Researcher: The target is a bacterial DUF4180 domain-containing protein, possibly just one domain of it: MQVQVIGDHRVLVLPRTGPSLGASEANDLVGDAWGYDASVVAVPVERLDPAFFQLSSGVAGEITQKLVNYRLHLAVVGDVSEHVAASDALRAFVVESNRGRHVWFVADDDELTERLAG

The starting design is an 89-residue minibinder: STEKLKKFIPVLKEAVSKMKKEKKAKGAIAIMNEQRVALQKVGEEFRKEVEEQGGASDEYLDELFPYKKEKNELKAELLRLYLKVKAAN

In silico complex, binder last:
Amino acid sequence: MQVQVIGDHRVLVLPRTGPSLGASEANDLVGDAWGYDASVVAVPVERLDPAFFQLSSGVAGEITQKLVNYRLHLAVVGDVSEHVAASDALRAFVVESNRGRHVWFVADDDELTERLAG
Amino acid sequence: STEKLKKFIPVLKEAVSKMKKEKKAKGAIAIMNEQRVALQKVGEEFRKEVEEQGGASDEYLDELFPYKKEKNELKAELLRLYLKVKAAN
Repeated sequence: MQVQVIGDHRVLVLPRTGPSLGASEANDLVGDAWGYDASVVAVPVERLDPAFFQLSSGVAGEITQKLVNYRLHLAVVGDVSEHVAASDALRAFVVESNRGRHVWFVADDDELTERLAG
Repeated sequence: STEKLKKFIPVLKEAVSKMKKEKKAKGAIAIMNEQRVALQKVGEEFRKEVEEQGGASDEYLDELFPYKKEKNELKAELLRLYLKVKAAN
């Protein structure tokens, strides 16, 4: 894991390879953010349990709410277009999340940087 | 086990105290570097403790949260003091 400073944010950047991240890993994400003194957790799409993208599983809601409860932001980094195309519910979730201040779906590191710097 | 969670606070309080007395940019930079290194070590100890406990429980995170707020307030004050010293030089 690496910490990047973008604007006024310290961003904990998870590697693209590693264990699958589902609801049971949410507490450890919070702990890692605290230990690295980060306010944003950036998770590559490849690291997320596929159930994250099936909203009925509750995985996305549980991870998101855990981070929000501890005043952390979640950035999902990567191409979610195939997931969005397969699910109207997920498309709505991505749109609503990106309008807010808690969870962002960004295509790459440059888009994350633009969002946090502005 | 909450004592390791609290170690960020005295590091930042010491840095703030030192920065209040500092008048030169070189000294202010040194204070920021010293606190950064000290916080990294505290963070490493914290992560090791969480790993040894088998992860972070809901109760553990709830105990952590009030100290996160105080930590953030101290970091903001330290930055404000640092920028004031830098602007005077």

Where do they meet?

Modeller: Every structure and binding outcome here is a prediction, with no experimental measurement behind it. The site is mostly helical. Target W34 is surrounded by binder L5, F46, L64 and K68, and the binder's second helix lies over target G31 and G35. Its third helix runs from target N27, K66 and Y70 to the loop residue D37.

Researcher: The first round is A56M. What happens?

Modeller: Binder A56, in a loop, rests against target N27 and makes backbone hydrogen bonds to target N27 and D28. The variant is predicted to bind about as well, so the start remains the incumbent. Methionine keeps the same contacts and adds none, which suggests that this position works mainly through its backbone.

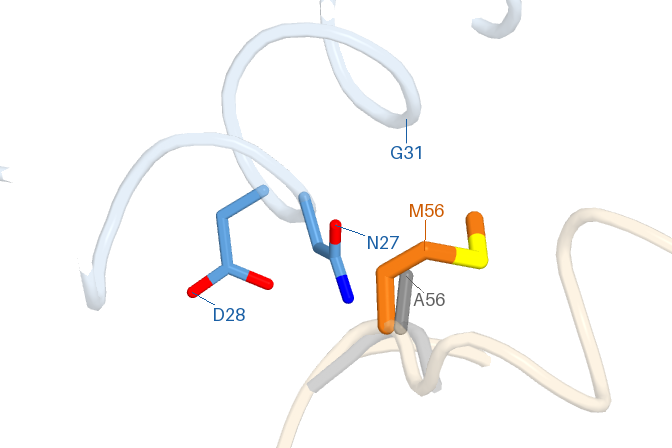
A56M beside target N27, D28 and G31, with the old side chain gray, the new one orange and target residues blue. In every panel, a dashed line is a polar contact in that particular model; some don't hold up in repeat predictions, and the text doesn't count them.

Researcher: What about R36E?

Modeller: Binder R36, in helix 2, has no consistent contact with the target. With glutamate the design is predicted to bind better, and it becomes the incumbent. E36 has no consistent partner in this model either, so the contacts don't explain the gain. Reversing the charge may improve longer-range electrostatics.

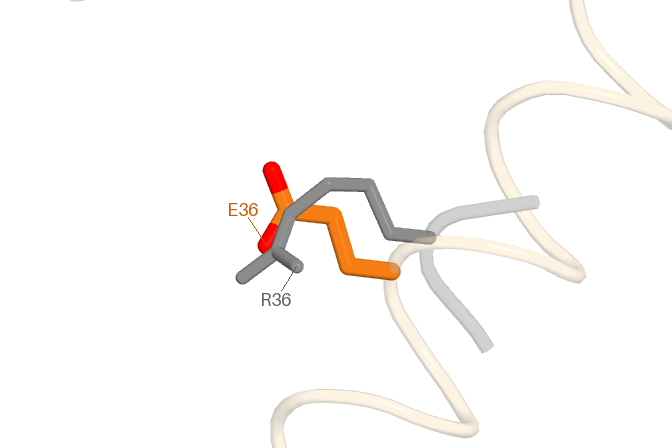
R36E, with no target residue near enough to be drawn.

Researcher: How does G43T do on that background?

Modeller: Binder G43, also in helix 2, only grazes target G35. This substitution is predicted to bind worse, and glycine stays. Threonine presses against target G35, while binder K68 gains a salt bridge to target D37 and binder K75 loses its packing on D37 and its proximity to target R10. A branched side chain may crowd this close approach and shift the binder.

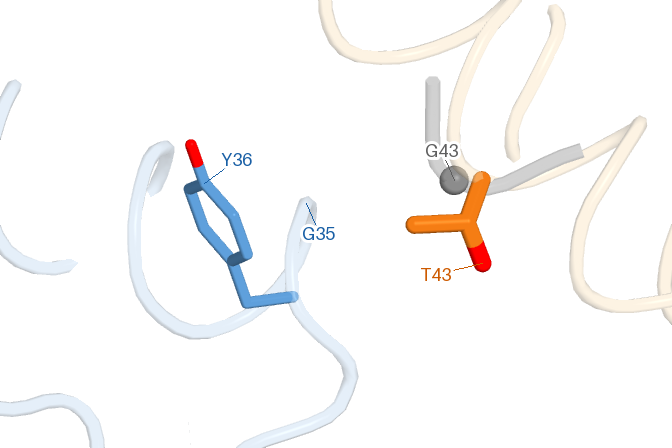
G43T next to target G35 and Y36.

Researcher: And R47Q?

Modeller: Binder R47, in helix 2, lies against target G35 and Y36, hydrogen bonding to the G35 backbone and to Y36. The glutamine variant is predicted to bind worse and is dropped. It still touches both residues but makes neither hydrogen bond. The shorter polar side chain seems to offer nothing in their place.

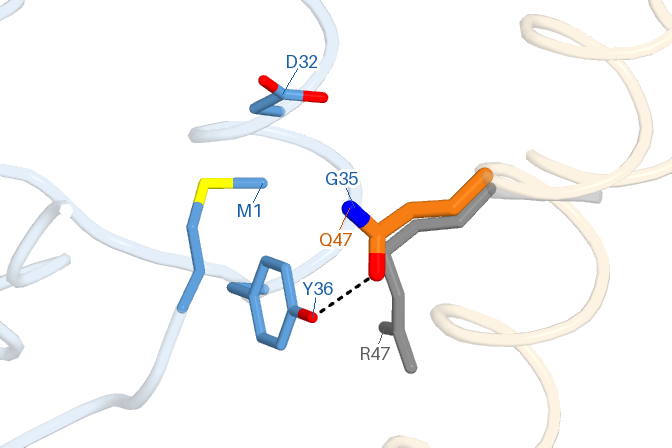
R47Q among target M1, D32, G35 and Y36.

Researcher: What does F65A do?

Modeller: In the incumbent, binder F65 in helix 3 contacts target W34, Y70 and R71. The alanine version is predicted to bind much the same, so F65 stays. Alanine only brushes target W34 and Y70. Since losing the ring costs so little, its packing may bring little net benefit.

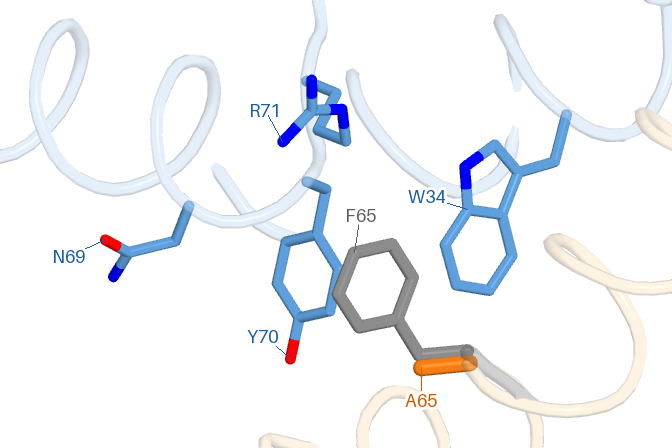
F65A with target W34, N69, Y70 and R71.

Researcher: How does R47Y fare?

Modeller: It replaces the binder arginine that packs against and hydrogen bonds to target G35 and Y36. The design is predicted to bind far worse, and the incumbent stands. No reliable bound arrangement emerges, so there are no new contacts to interpret. Possibly a rigid ring cannot fit where the flexible arginine lies.

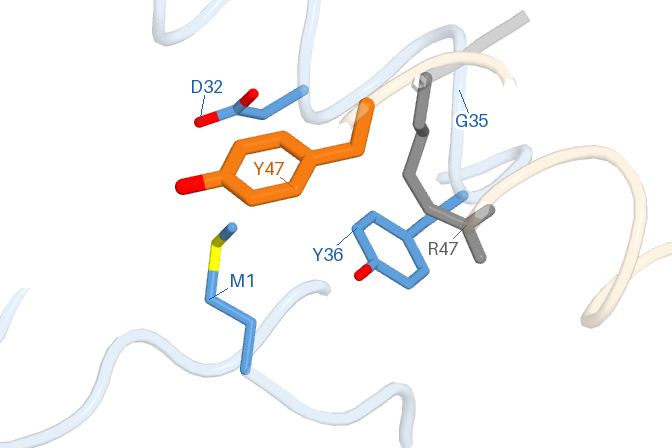
R47Y shown with target M1, D32, G35 and Y36.

Researcher: What comes of K69R?

Modeller: Binder K69, in helix 3, sits near target R71, another positive charge. The variant is predicted to bind about equally well and isn't kept. Arginine leaves the same pair of like charges, so any repulsion presumably persists.

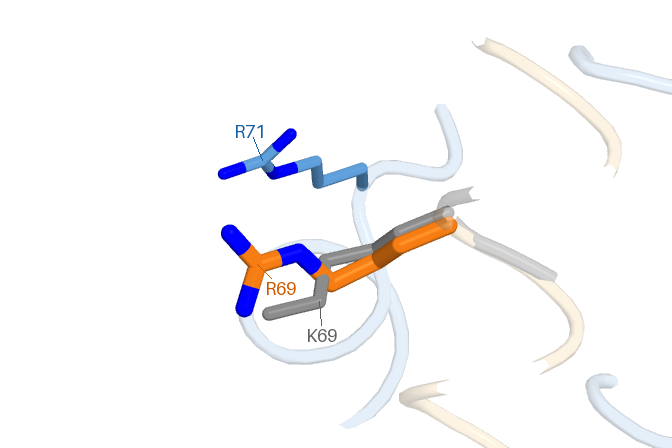
K69R near target R71.

Researcher: And L61V?

Modeller: Binder L61, in helix 3, nestles among target N27, V30, W34 and Y70. With valine the design is predicted to bind far worse, so leucine stays. The binder can no longer be placed on the target with confidence. Valine is shorter, branches next to the backbone and is less favorable in helices, so it may fail to fill this largely nonpolar patch.

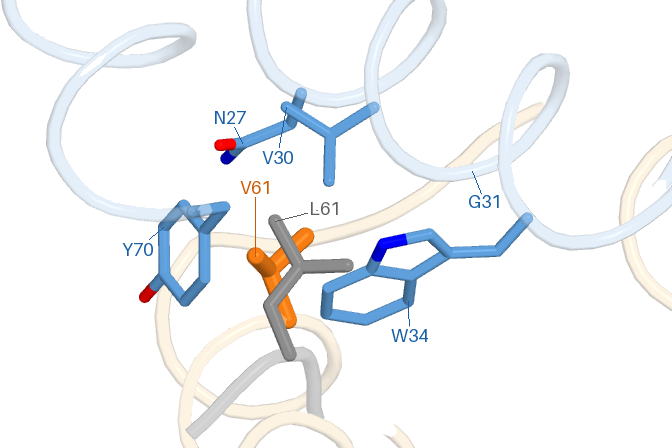
L61V amid target N27, V30, G31, W34 and Y70.

Researcher: What happens with R47I?

Modeller: Again the binder arginine starts with packing and hydrogen bonds at target G35 and Y36. This variant is predicted to bind about as well as the incumbent, which is retained. Isoleucine lies against both residues without the hydrogen bonds, so those appear dispensable. Nonpolar packing may compensate in a way that glutamine's cannot.

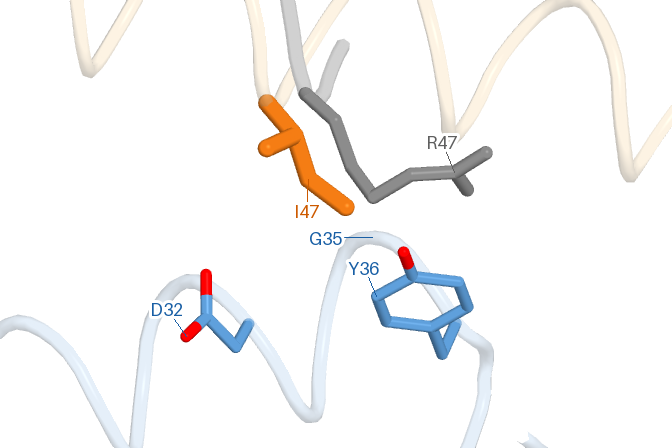
R47I beside target D32, G35 and Y36.

Researcher: How about K71R?

Modeller: Binder K71, in helix 3, forms a salt bridge with target D37. The arginine version is predicted to bind similarly, and lysine stays. Arginine keeps the bridge, packs against D37 and adds a hydrogen bond to the backbone of target W34. The charge pair that both residues supply may be what counts.

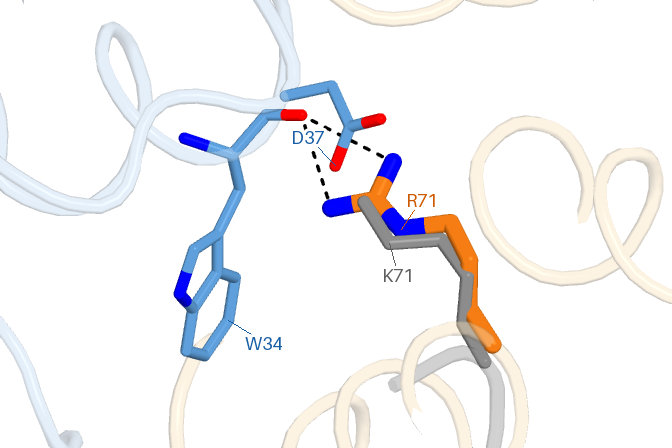
K71R with target W34 and D37.

Researcher: What does the round with N72D show?

Modeller: Binder N72, in helix 3, has no persistent partner on the target. The design is predicted to bind better, so D72 joins E36 in the incumbent. The aspartate comes near target D37, a like charge, which should if anything hurt. The contacts leave this gain unexplained.

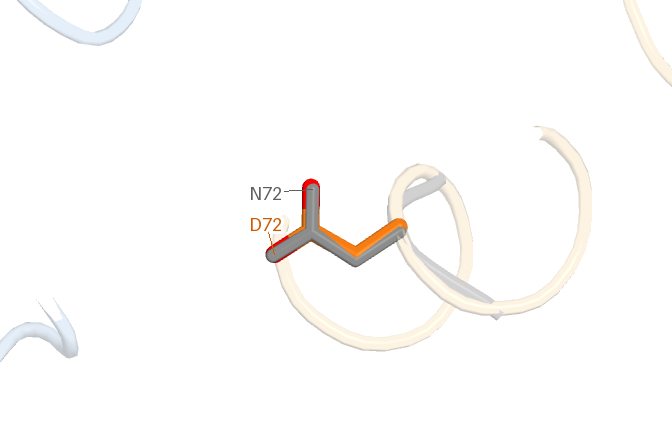
N72D, with no target residue within drawing range.

Researcher: And F46N?

Modeller: Binder F46, in helix 2, covers target G31, W34 and G35. With asparagine it is predicted to bind far worse, and the substitution is discarded. N46 scarcely reaches target G35, and binder R47 loses its hold on that glycine while gaining a hydrogen bond to target Y36. The glycines probably leave a flat surface that suits a broad ring and that a small amide cannot cover.

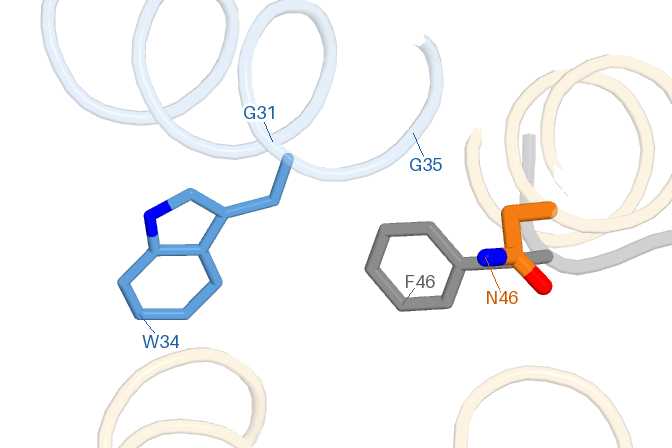
F46N facing target G31, W34 and G35.

Researcher: What about R47E?

Modeller: In the current incumbent, binder R47 contacts target G35 and Y36 and hydrogen bonds to the G35 backbone. The glutamate variant is predicted to bind far worse, so arginine stays. E47 touches target M1 and D32 and hydrogen bonds to Y36. Binder Q40 picks up target M1 and Y36, and binder E44 also reaches Y36, but binder L61 loses target W34 and binder F65 loses target R71. An acid beside target D32 may push the binder into a poorer position.

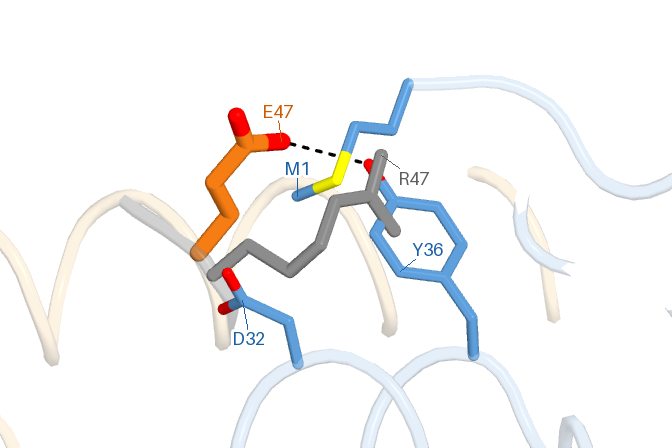
R47E with target M1, D32 and Y36, the old binder overlaid on the new pose.

Researcher: How does F65L do?

Modeller: Binder F65 sits against target W34, Y70 and R71. With leucine the design is predicted to bind far better and becomes the incumbent. L65 touches the same three residues. Binder D62 now packs against target Y70, and binder D72 forms a salt bridge with target R71, though binder K68 also nears that positive charge. Leucine may keep the packing that alanine gives up while allowing a closer fit than phenylalanine.

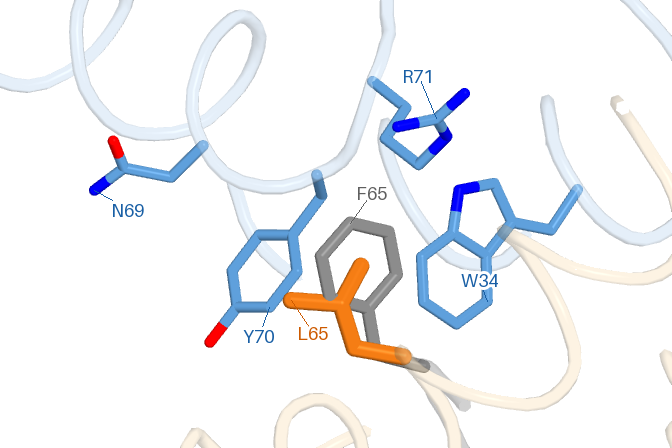
F65L among target W34, N69, Y70 and R71.

Researcher: What is the effect of A30K?

Modeller: Binder A30, in helix 2, makes no lasting contact with the target. The variant is predicted to bind about the same and isn't carried forward. Lysine finds no partner either, probably because the position lies outside the interface.

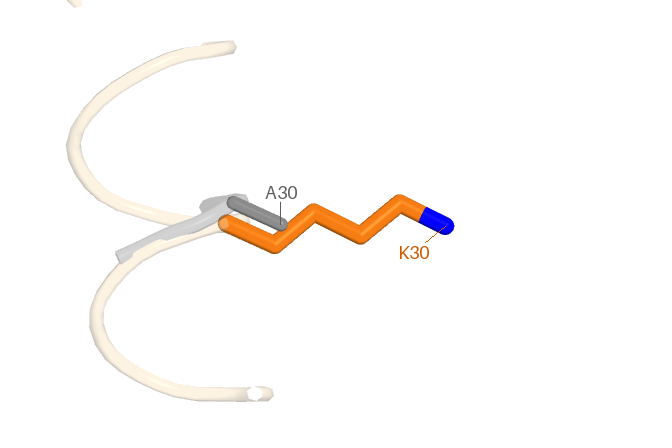
A30K, with no target residue close enough to show.

Researcher: And K75Y?

Modeller: Binder K75, in helix 3, packs against target D37 and forms a salt bridge with it, while lying near the positive target R10. With tyrosine the design is predicted to bind worse, so lysine stays. Y75 holds no steady contact, suggesting that losing D37 outweighs any relief from repulsion.

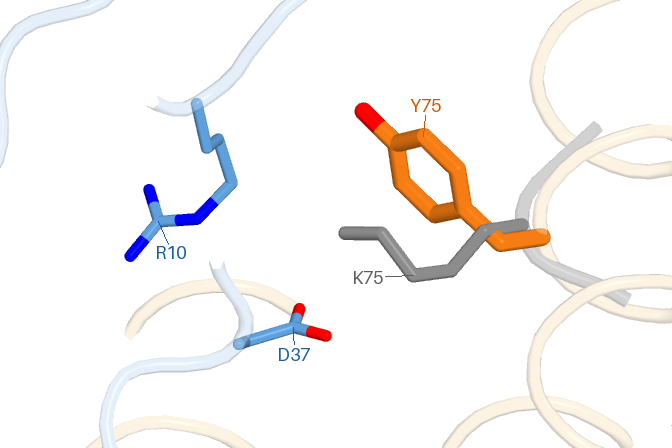
K75Y near target R10 and D37.

Researcher: Which design comes out best overall?

Modeller: The one carrying R36E, N72D and F65L: STEKLKKFIPVLKEAVSKMKKEKKAKGAIAIMNEQEVALQKVGEEFRKEVEEQGGASDEYLDELLPYKKEKDELKAELLRLYLKVKAAN

It is predicted to bind far better than the start, with a confidently modelled interface. Binder E36 pairs with target R10 and binder D72 with target R71, although neither salt bridge appears in the round that introduces the acid.

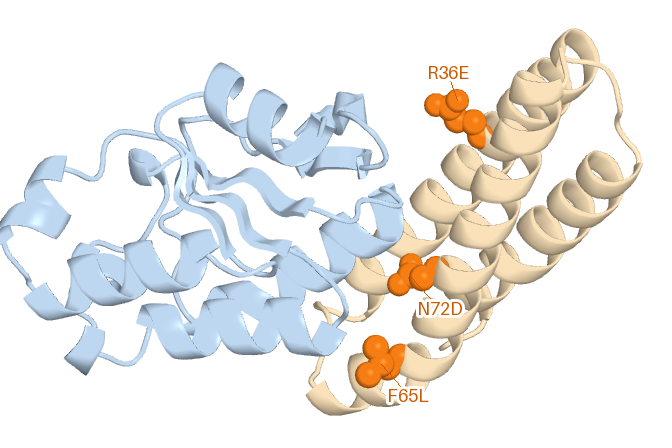
The whole final complex, with the target pale blue, the binder pale orange and side chains that differ from the start as orange spheres.

Researcher: So what does this target want from a binder?

Modeller: The predictions favor a closely fitted nonpolar core around target W34: phenylalanine at binder 46 over the two target glycines, and leucines at binder 61 and 65 reaching target Y70. Binder 43 does better as glycine than threonine, and 47 accepts arginine or isoleucine. Around that core, they favor positive side chains at binder 71 and 75 for target D37, and acids at binder 36 and 72. Binder D58 and D62 supply polar contacts too, but no substitution tests them.

The changes to avoid, by these predictions, are a small polar residue at binder 46, valine at 61, tyrosine at 75, and glutamine or especially tyrosine or glutamate at 47.